The target is the cell division protein FtsJ from Paenibacillaceae, or possibly one domain of it: MINVYLDDLRPRPKGFKLARTVKQCLRLIKRNKVNILSLDYDLGFGSPSGFEVVAYMIRTRRFPKIIILHTANPFGRVRMYSALKQNKPEKVPLLVRPERIYLNFFN

The starting binder is a nanobody: EVQLVESGGGLVQPGRSLTLSCAASGFTVSTSLMGWYRQAPGKQRELVAAIRGVELHYADSVKGRFTISRDNAKNSIYLQMNSLRPEDTALYYCAAITPANLVGQYWGQGTQVTVSS

The predicted pose of the binder on its target:
């Protein structure tokens, strides 16, 4: 079981696999059981946003044990939170945590 | 139908000020998440400022220089840009998330701001 951190710029937290793009993130999710999935929204010039990972989880019903939204973008946060809140299993926590210090607890 | 129309862009010298306006139709700005994005050539579109209710958000690069505001009677938002710098040169877009569609995001066509000597 792995932890995945999707962010195009920030360094990964300790104990996390890094994905810089949606494609890399989806590859990790498809091939592994995921404990913590932490998502940014804005992923760089011309790149799909982190919302595409949310859409994938909902479409396939493949969810991690814990979902964290770490974006500072209030547009991305509202979009991703609302889609996940409406569609995720009740047992999967959804947390909004822009601070990296919370992610260090999961090592 | 939802529309966002930006205005107020132009060519200005460094250190000067400019006010952008965004007139919204088809929804109410006072109940929506509203904001300004910008995109410089060869760069990604970045969030500049946002407003929802009494909550405000600014990118670090513009804090203290830019102010977002809302006029509910005119169903509009504004971006007051002070102390403009060449790196503020970009196409500026109004953006919205409405209560009717919390997963969608609406965009205007953009207004160009050029800061140059």
């Amino acid at each position: 079981m792995i932890n995945v951190y999707l962010d195009d710029l920030r360094p990964r937290p300790k104990g996390f696999k890094l994905a810089r793009t949606v494609k890399q993130c989806l590859r990790l999710i498809k091939r592994n059981k995921v404990n913590i999935l932490s998502l940014d929204y804005d992923l760089g010039f011309g790149s799909p946003s982190g919302f595409e990972v949310v859409a994938y989880m909902i479409r396939t019903r493949r969810f991690p044990k814990i979902i964290i939204l770490h974006t500072a973008n209030p547009f991305g946060r509202v979009r991703m939170y609302s889609a996940l809140k409406q569609n995720k299993p009740e047992k999967v926590p959804l947390l909004v945590r822009p601070e990296r210090i919370y992610l260090n607890f999961f090592n | 139908e939802v529309q966002l129309v930006e205005s107020g862009g132009g060519l200005v010298q460094p250190g000067r000020s400019l006010t952008l306006s965004c007139a919204a139709s088809g929804f109410t700005v006072s109940t929506s998440l509203m904001g300004w994005y910008r995109q410089a050539p060869g760069k990604q579109r970045e969030l500049v400022a946002a407003i929802r209710g009494v909550e405000l958000h600014y990118a670090d690069s513009v804090k203290g220089r830019f102010t977002i505001s809302r006029d509910n009677a005119k169903n509009s938002i504004y971006l007051q840009m002070n102390s403009l710098r060449p790196e503020d040169t970009a196409l500026y877009y109004c953006a919205a998330i409405t209560p009717a569609n919390l997963v969608g995001q609406y965009w205007g066509q953009g207004t160009q701001v050029t800061v140059s000597s």

The site centres on the target's helical residues P74, F75, V78, R79, S82 and A83. Around them lie loop residues, including G44, F45, A72 and N73, and another helical stretch at N104 to F106. Numbering runs sequentially along each chain, without an antibody scheme. These binders were never made or assayed, so all structures and outcomes here are computed. Each trial alters the current lead, initially the starting nanobody.

The binder's A50, in CDR2, only grazes target P74 and F75. What does A50K do?

Result: It is predicted to impair binding severely, and no reliable pose emerges. There is probably too little room for a long side chain, especially one that needs water around its charge.

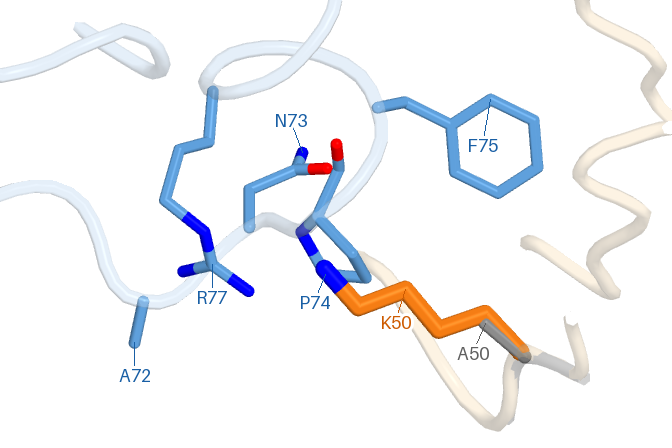
A50K is overlaid on the earlier pose near target P74 and F75, with the old side chain gray, the new one orange and target residues blue. Only one of the repeated predictions is pictured each time, with dashes for its possible hydrogen bonds; the text follows the consensus of the predictions, so the two can differ.

In CDR3, the binder's Q105 rests against target F75 and R79. How does the shorter amide of Q105N fare?

Result: The variant is a poorer predicted binder, with an uncertain placement. Losing a methylene may reduce the nonpolar surface that can reach the target's ring.

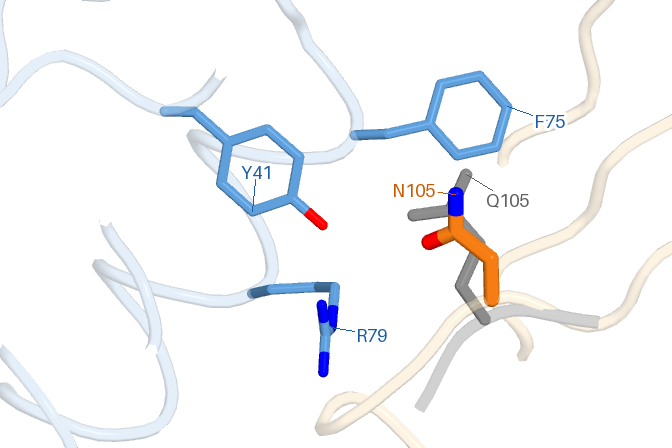
Q105N is overlaid on the earlier pose beside target F75 and R79.

Back at the binder's A50, beside target P74 and F75, what about an aromatic ring, A50F?

Result: It is predicted to bind far worse and cannot be placed with confidence. Since charged and hydrophobic replacements both fare badly, size is the likely problem.

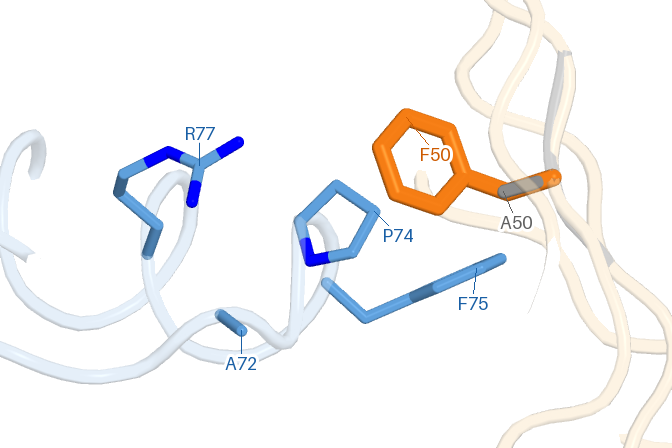
A50F is overlaid on the earlier pose near target P74 and F75.

The binder's L102, in CDR3, lies against target V78 and S82. What follows from L102D?

Result: This change is predicted to be very harmful, leaving no dependable pose. Aspartate presumably gives up leucine's hydrophobic contact with the valine and is costly to bury.

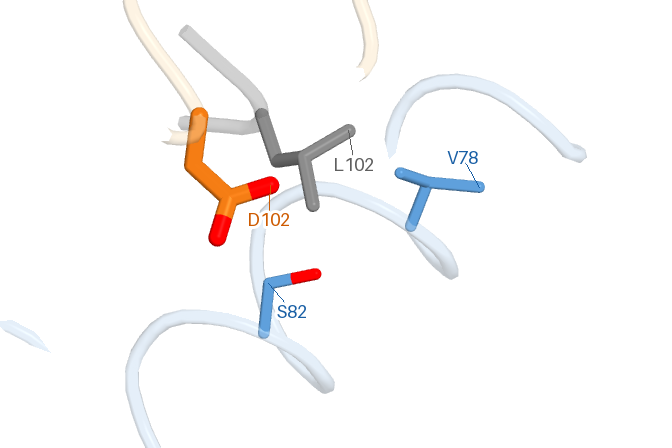
L102D is overlaid on the earlier pose by target V78 and S82.

The binder's R52, in CDR2, just brushes target V78. How does R52Y compare?

Result: Predicted binding is about the same, and the change is not kept. The tyrosine finds no lasting contact, while binder H57 picks up target A72 and framework Q44 loses its packing against target G44. Position 52 seems to contribute little here.

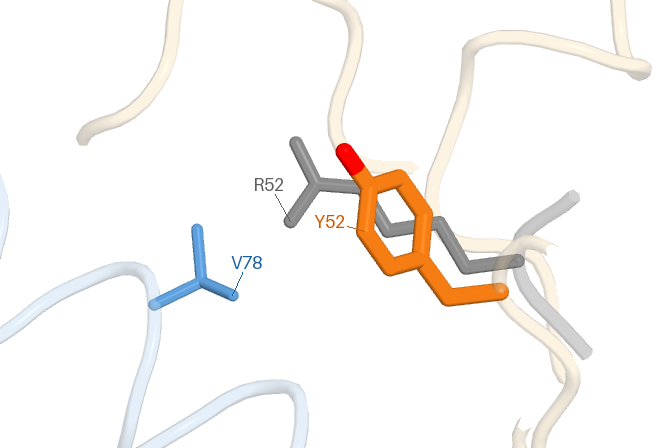
R52Y is shown with target V78.

In CDR1, the binder's L33 sits against target P74, F75 and V78. What happens with L33Y?

Result: The variant is far inferior by the score, and its pose is unresolved. Leucine may fit this nonpolar patch in a way that a longer, rigid ring cannot.

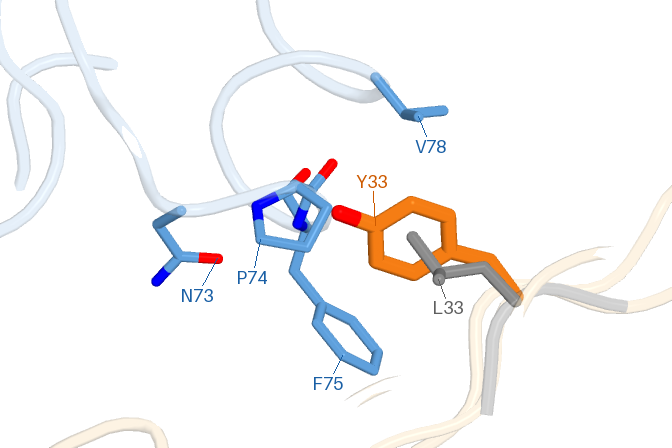
L33Y is overlaid on the earlier pose among target P74, F75 and V78.

What if the binder's L102, which touches target V78 and S82, takes a small, uncharged side chain through L102S?

Result: This is a much poorer predicted binder, with no trustworthy placement. Charge alone therefore seems not to explain the aspartate outcome, since both changes remove leucine's hydrophobic bulk.

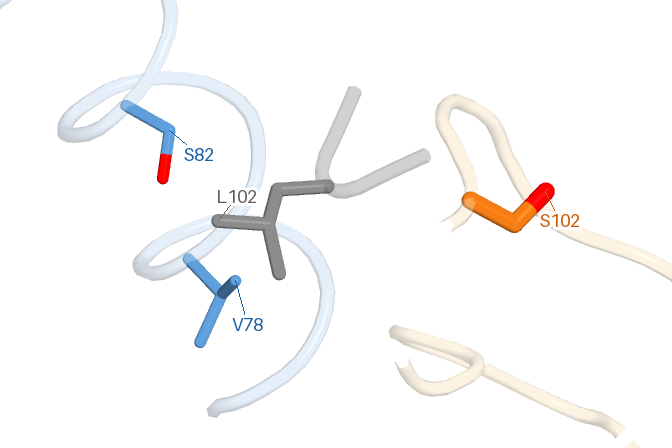
L102S is overlaid on the earlier pose by target V78 and S82.

The binder's Q105 presents a polar side chain to target F75 and R79. What is the effect of Q105I?

Result: It is predicted to improve binding greatly, and the variant becomes the current lead. Isoleucine keeps both partners, and binder H57 now meets target A72 and hydrogen bonds to its backbone. A branched hydrocarbon probably suits the phenyl ring and arginine's aliphatic stem better than either amide does.

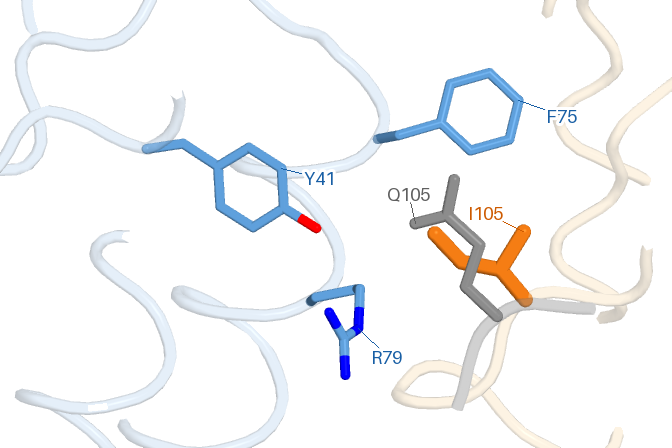
Q105I is shown with target Y41, F75 and R79.

The binder's L33 still lies across target P74, F75 and V78. How does the indole ring of L33W do there?

Result: The variant is predicted to bind far worse, and no clear pose is found. With tyrosine and tryptophan faring alike, the space seems too tight for a large aromatic side chain.

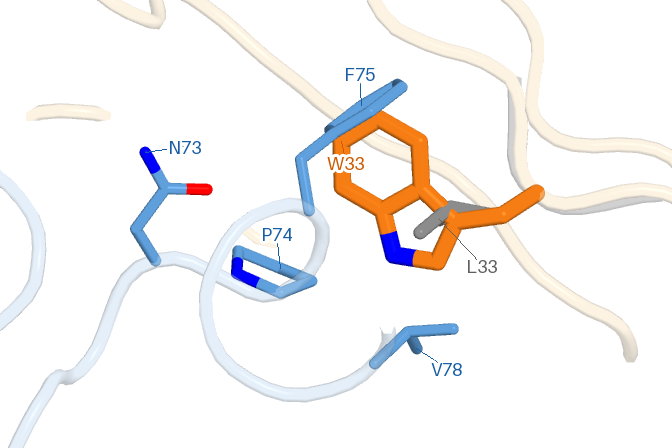
L33W is overlaid on the earlier pose among target P74, F75 and V78.

The binder's H57, in CDR2, touches target A72 and P74 and hydrogen bonds to the backbone of A72. Where does H57Y leave the design?

Result: It is roughly level by the score, so histidine stays. Tyrosine keeps the packing but loses the bond. Binder L33 and R52 gain contacts with target F105, and binder E55 with target N104, while binder Q44 and A50 lose contacts with target S47 and F75, respectively. These shifts may cancel out.

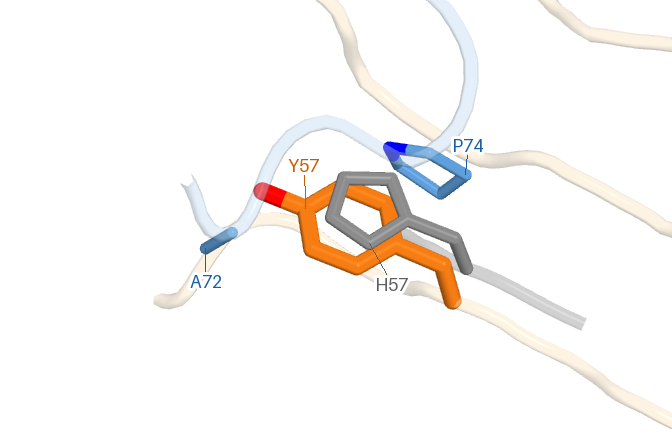
H57Y is shown with target A72 and P74.

Also in CDR2, the binder's E55 makes only glancing contact with target F105. What comes of reversing its charge with E55R?

Result: The variant is a better predicted binder and takes over as the current lead. The arginine has no persistent partner in this model, so the contacts do not explain the gain. Shedding a negative charge is one possible cause.

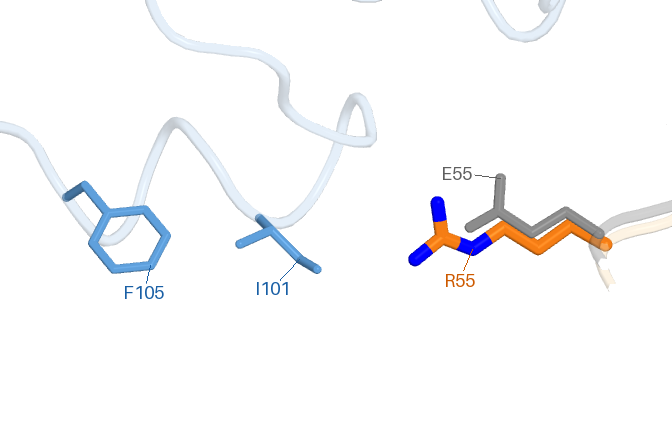
E55R is shown with target I101 and F105.

The binder's G104, in CDR3, has no stable contact with the target. What does a side chain there do, as in G104K?

Result: The change is predicted to be helpful and joins the current lead. The lysine makes no lasting contact either, and binder V103 loses its packing against target S82, so again the contacts offer no explanation. Replacing a flexible glycine might steady the loop, or the added charge might matter.

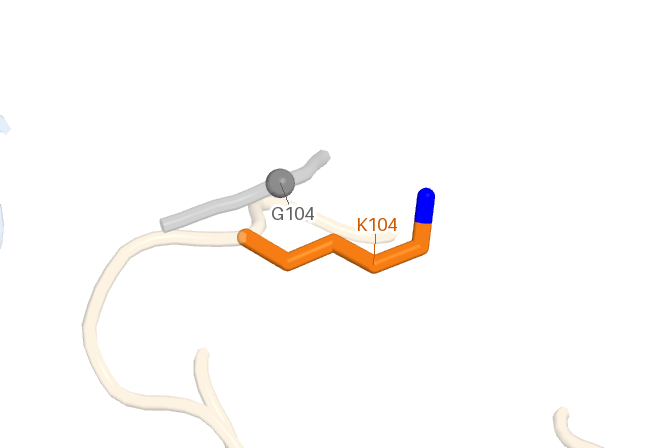
G104K is shown with no target residue near enough to be drawn.

In CDR1, the binder's M34 scarcely reaches target F75. How does the smaller, more polar M34T compare?

Result: It is predicted to be harmless but no real help, and methionine stays. Threonine grazes the same ring, while binder Y37 gains a hydrogen bond to target N73 and binder V103 meets target F51. Extra contacts in a model need not mean better predicted binding.

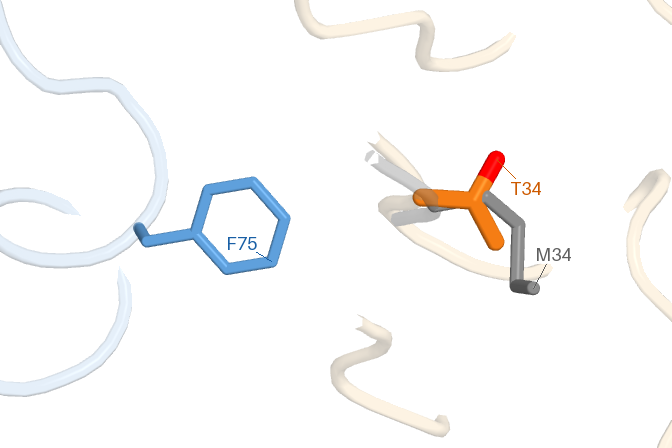
M34T is shown with target F75.

And if the binder's M34, at the fringe of target F75, becomes aromatic through M34Y?

Result: This variant is inferior by the score. Tyrosine still only skims the target's ring, and binder V103 adds packing against target F51 and R79, so the contacts do not account for the loss. This position usually points into a nanobody's core, which may accept threonine more readily than a bulky ring.

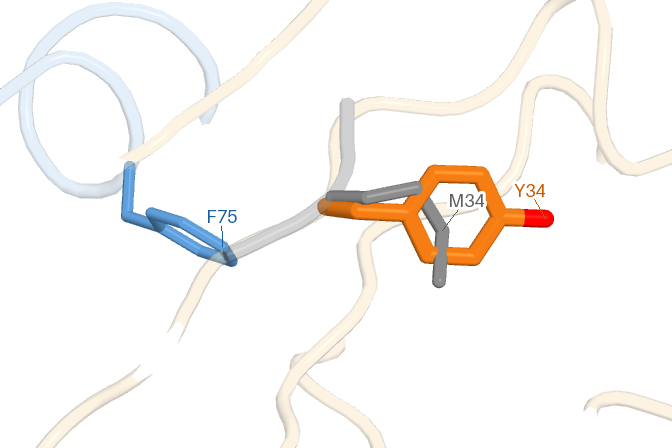
M34Y is shown with target F75.

In the model of the current lead, the binder's R55 now rests against target N104 and hydrogen bonds to its backbone. What happens with R55L?

Result: Predicted binding hardly moves, and arginine is retained. Leucine gives up the bond but lies against target N104 and F105, and binder Y37 gains a hydrogen bond to target N73. The new packing may offset the lost bond, and a positive charge seems not to be essential here.

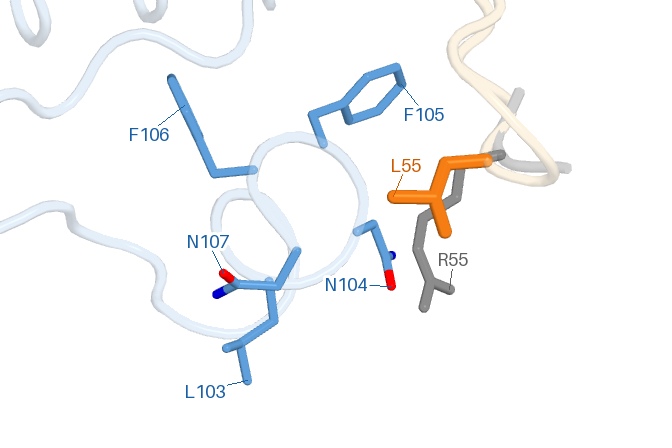
R55L is shown with target N104, F105 and F106.

The binder's G35, in CDR1, has only a faint contact with target F75. What is the effect of G35R?

Result: It is predicted to impair binding sharply, leaving the pose in doubt. Glycine's lack of a side chain probably leaves room for the target's ring, which arginine would take away.

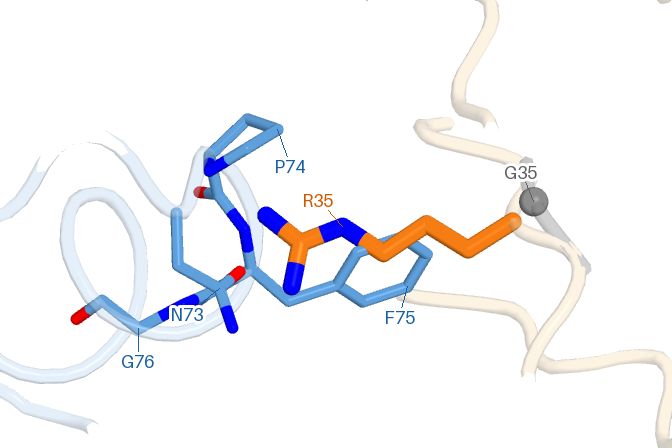
G35R is overlaid on the earlier pose near target N73, P74, F75 and G76.

Back at the binder's R55, with its packing and backbone hydrogen bond to target N104, how does the like-charged R55K fare?

Result: The two are about equal by the score, so the current lead stands. Lysine touches target N104 without the hydrogen bond. As leucine also manages without it, that bond probably adds little.

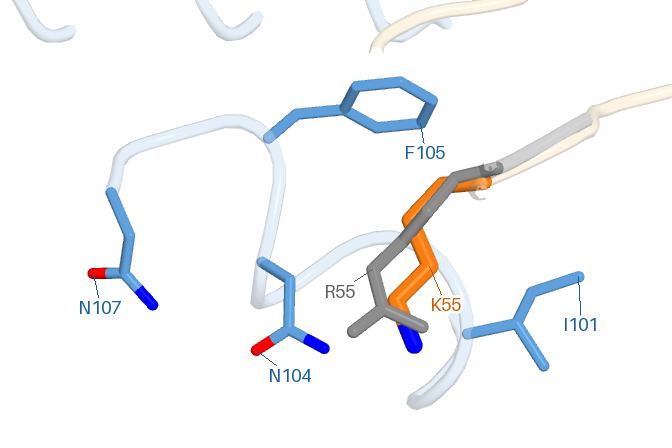
R55K is shown with target I101, N104, F105 and N107.

What if the binder's G35, lightly touching target F75, takes a compact hydrophobic side chain through G35V?

Result: The variant is a far poorer predicted binder, with no convincing placement. Valine is chemically a natural partner for a phenyl ring, so its sharing arginine's fate suggests a lack of space, or a backbone shape that needs glycine.

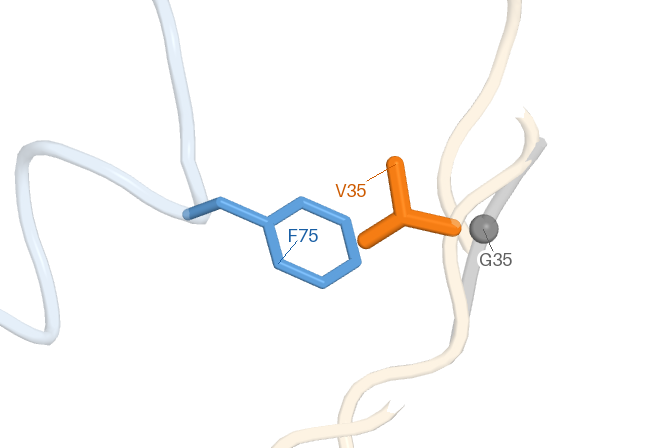
G35V is overlaid on the earlier pose beside target F75.

The best design overall carries E55R+G104K+Q105I. It has a confidently modelled interface and is predicted to bind far better than the starting nanobody. Its sequence is: EVQLVESGGGLVQPGRSLTLSCAASGFTVSTSLMGWYRQAPGKQRELVAAIRGVRLHYADSVKGRFTISRDNAKNSIYLQMNSLRPEDTALYYCAAITPANLVKIYWGQGTQVTVSS

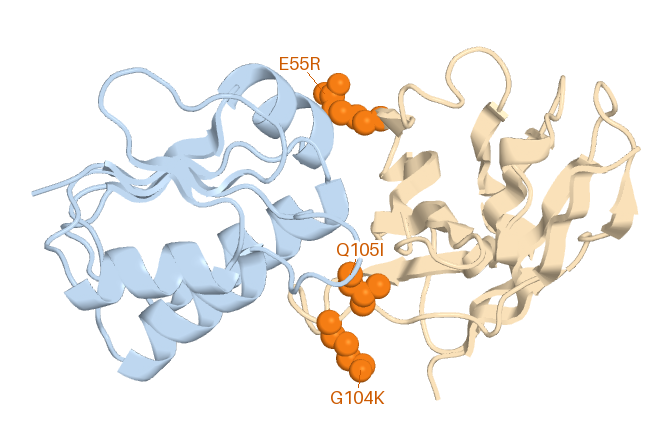
The whole final complex is shown with the target pale blue, the binder pale orange and the side chains that differ from the start as orange spheres.

What, then, does this target want from a binder? The predictions favor a close-fitting nonpolar surface around target P74, F75 and V78. Binder L33, Y37, L47, A95, I97 and I105 surround the target's F75, and binder L102 covers target V78 and S82. At the edges, the backbone of binder V103 hydrogen bonds to target R79, and binder Q44 bonds to the backbone of target G44 and F45. Among these positions, the ones that were varied favor medium-sized aliphatic side chains: leucine at 33 and 102, and isoleucine at 105, which brings the largest predicted gain.

Away from that core, the predictions favor lysine over glycine at binder position 104, and arginine over glutamate at 55, where leucine and lysine do about as well. They favor keeping binder G35 and A50 small, probably because a residue that hardly touches the target can still be making room for it. They argue against large aromatic rings at binder position 33, tyrosine at 34, small polar or acidic side chains at 102, and amides at 105.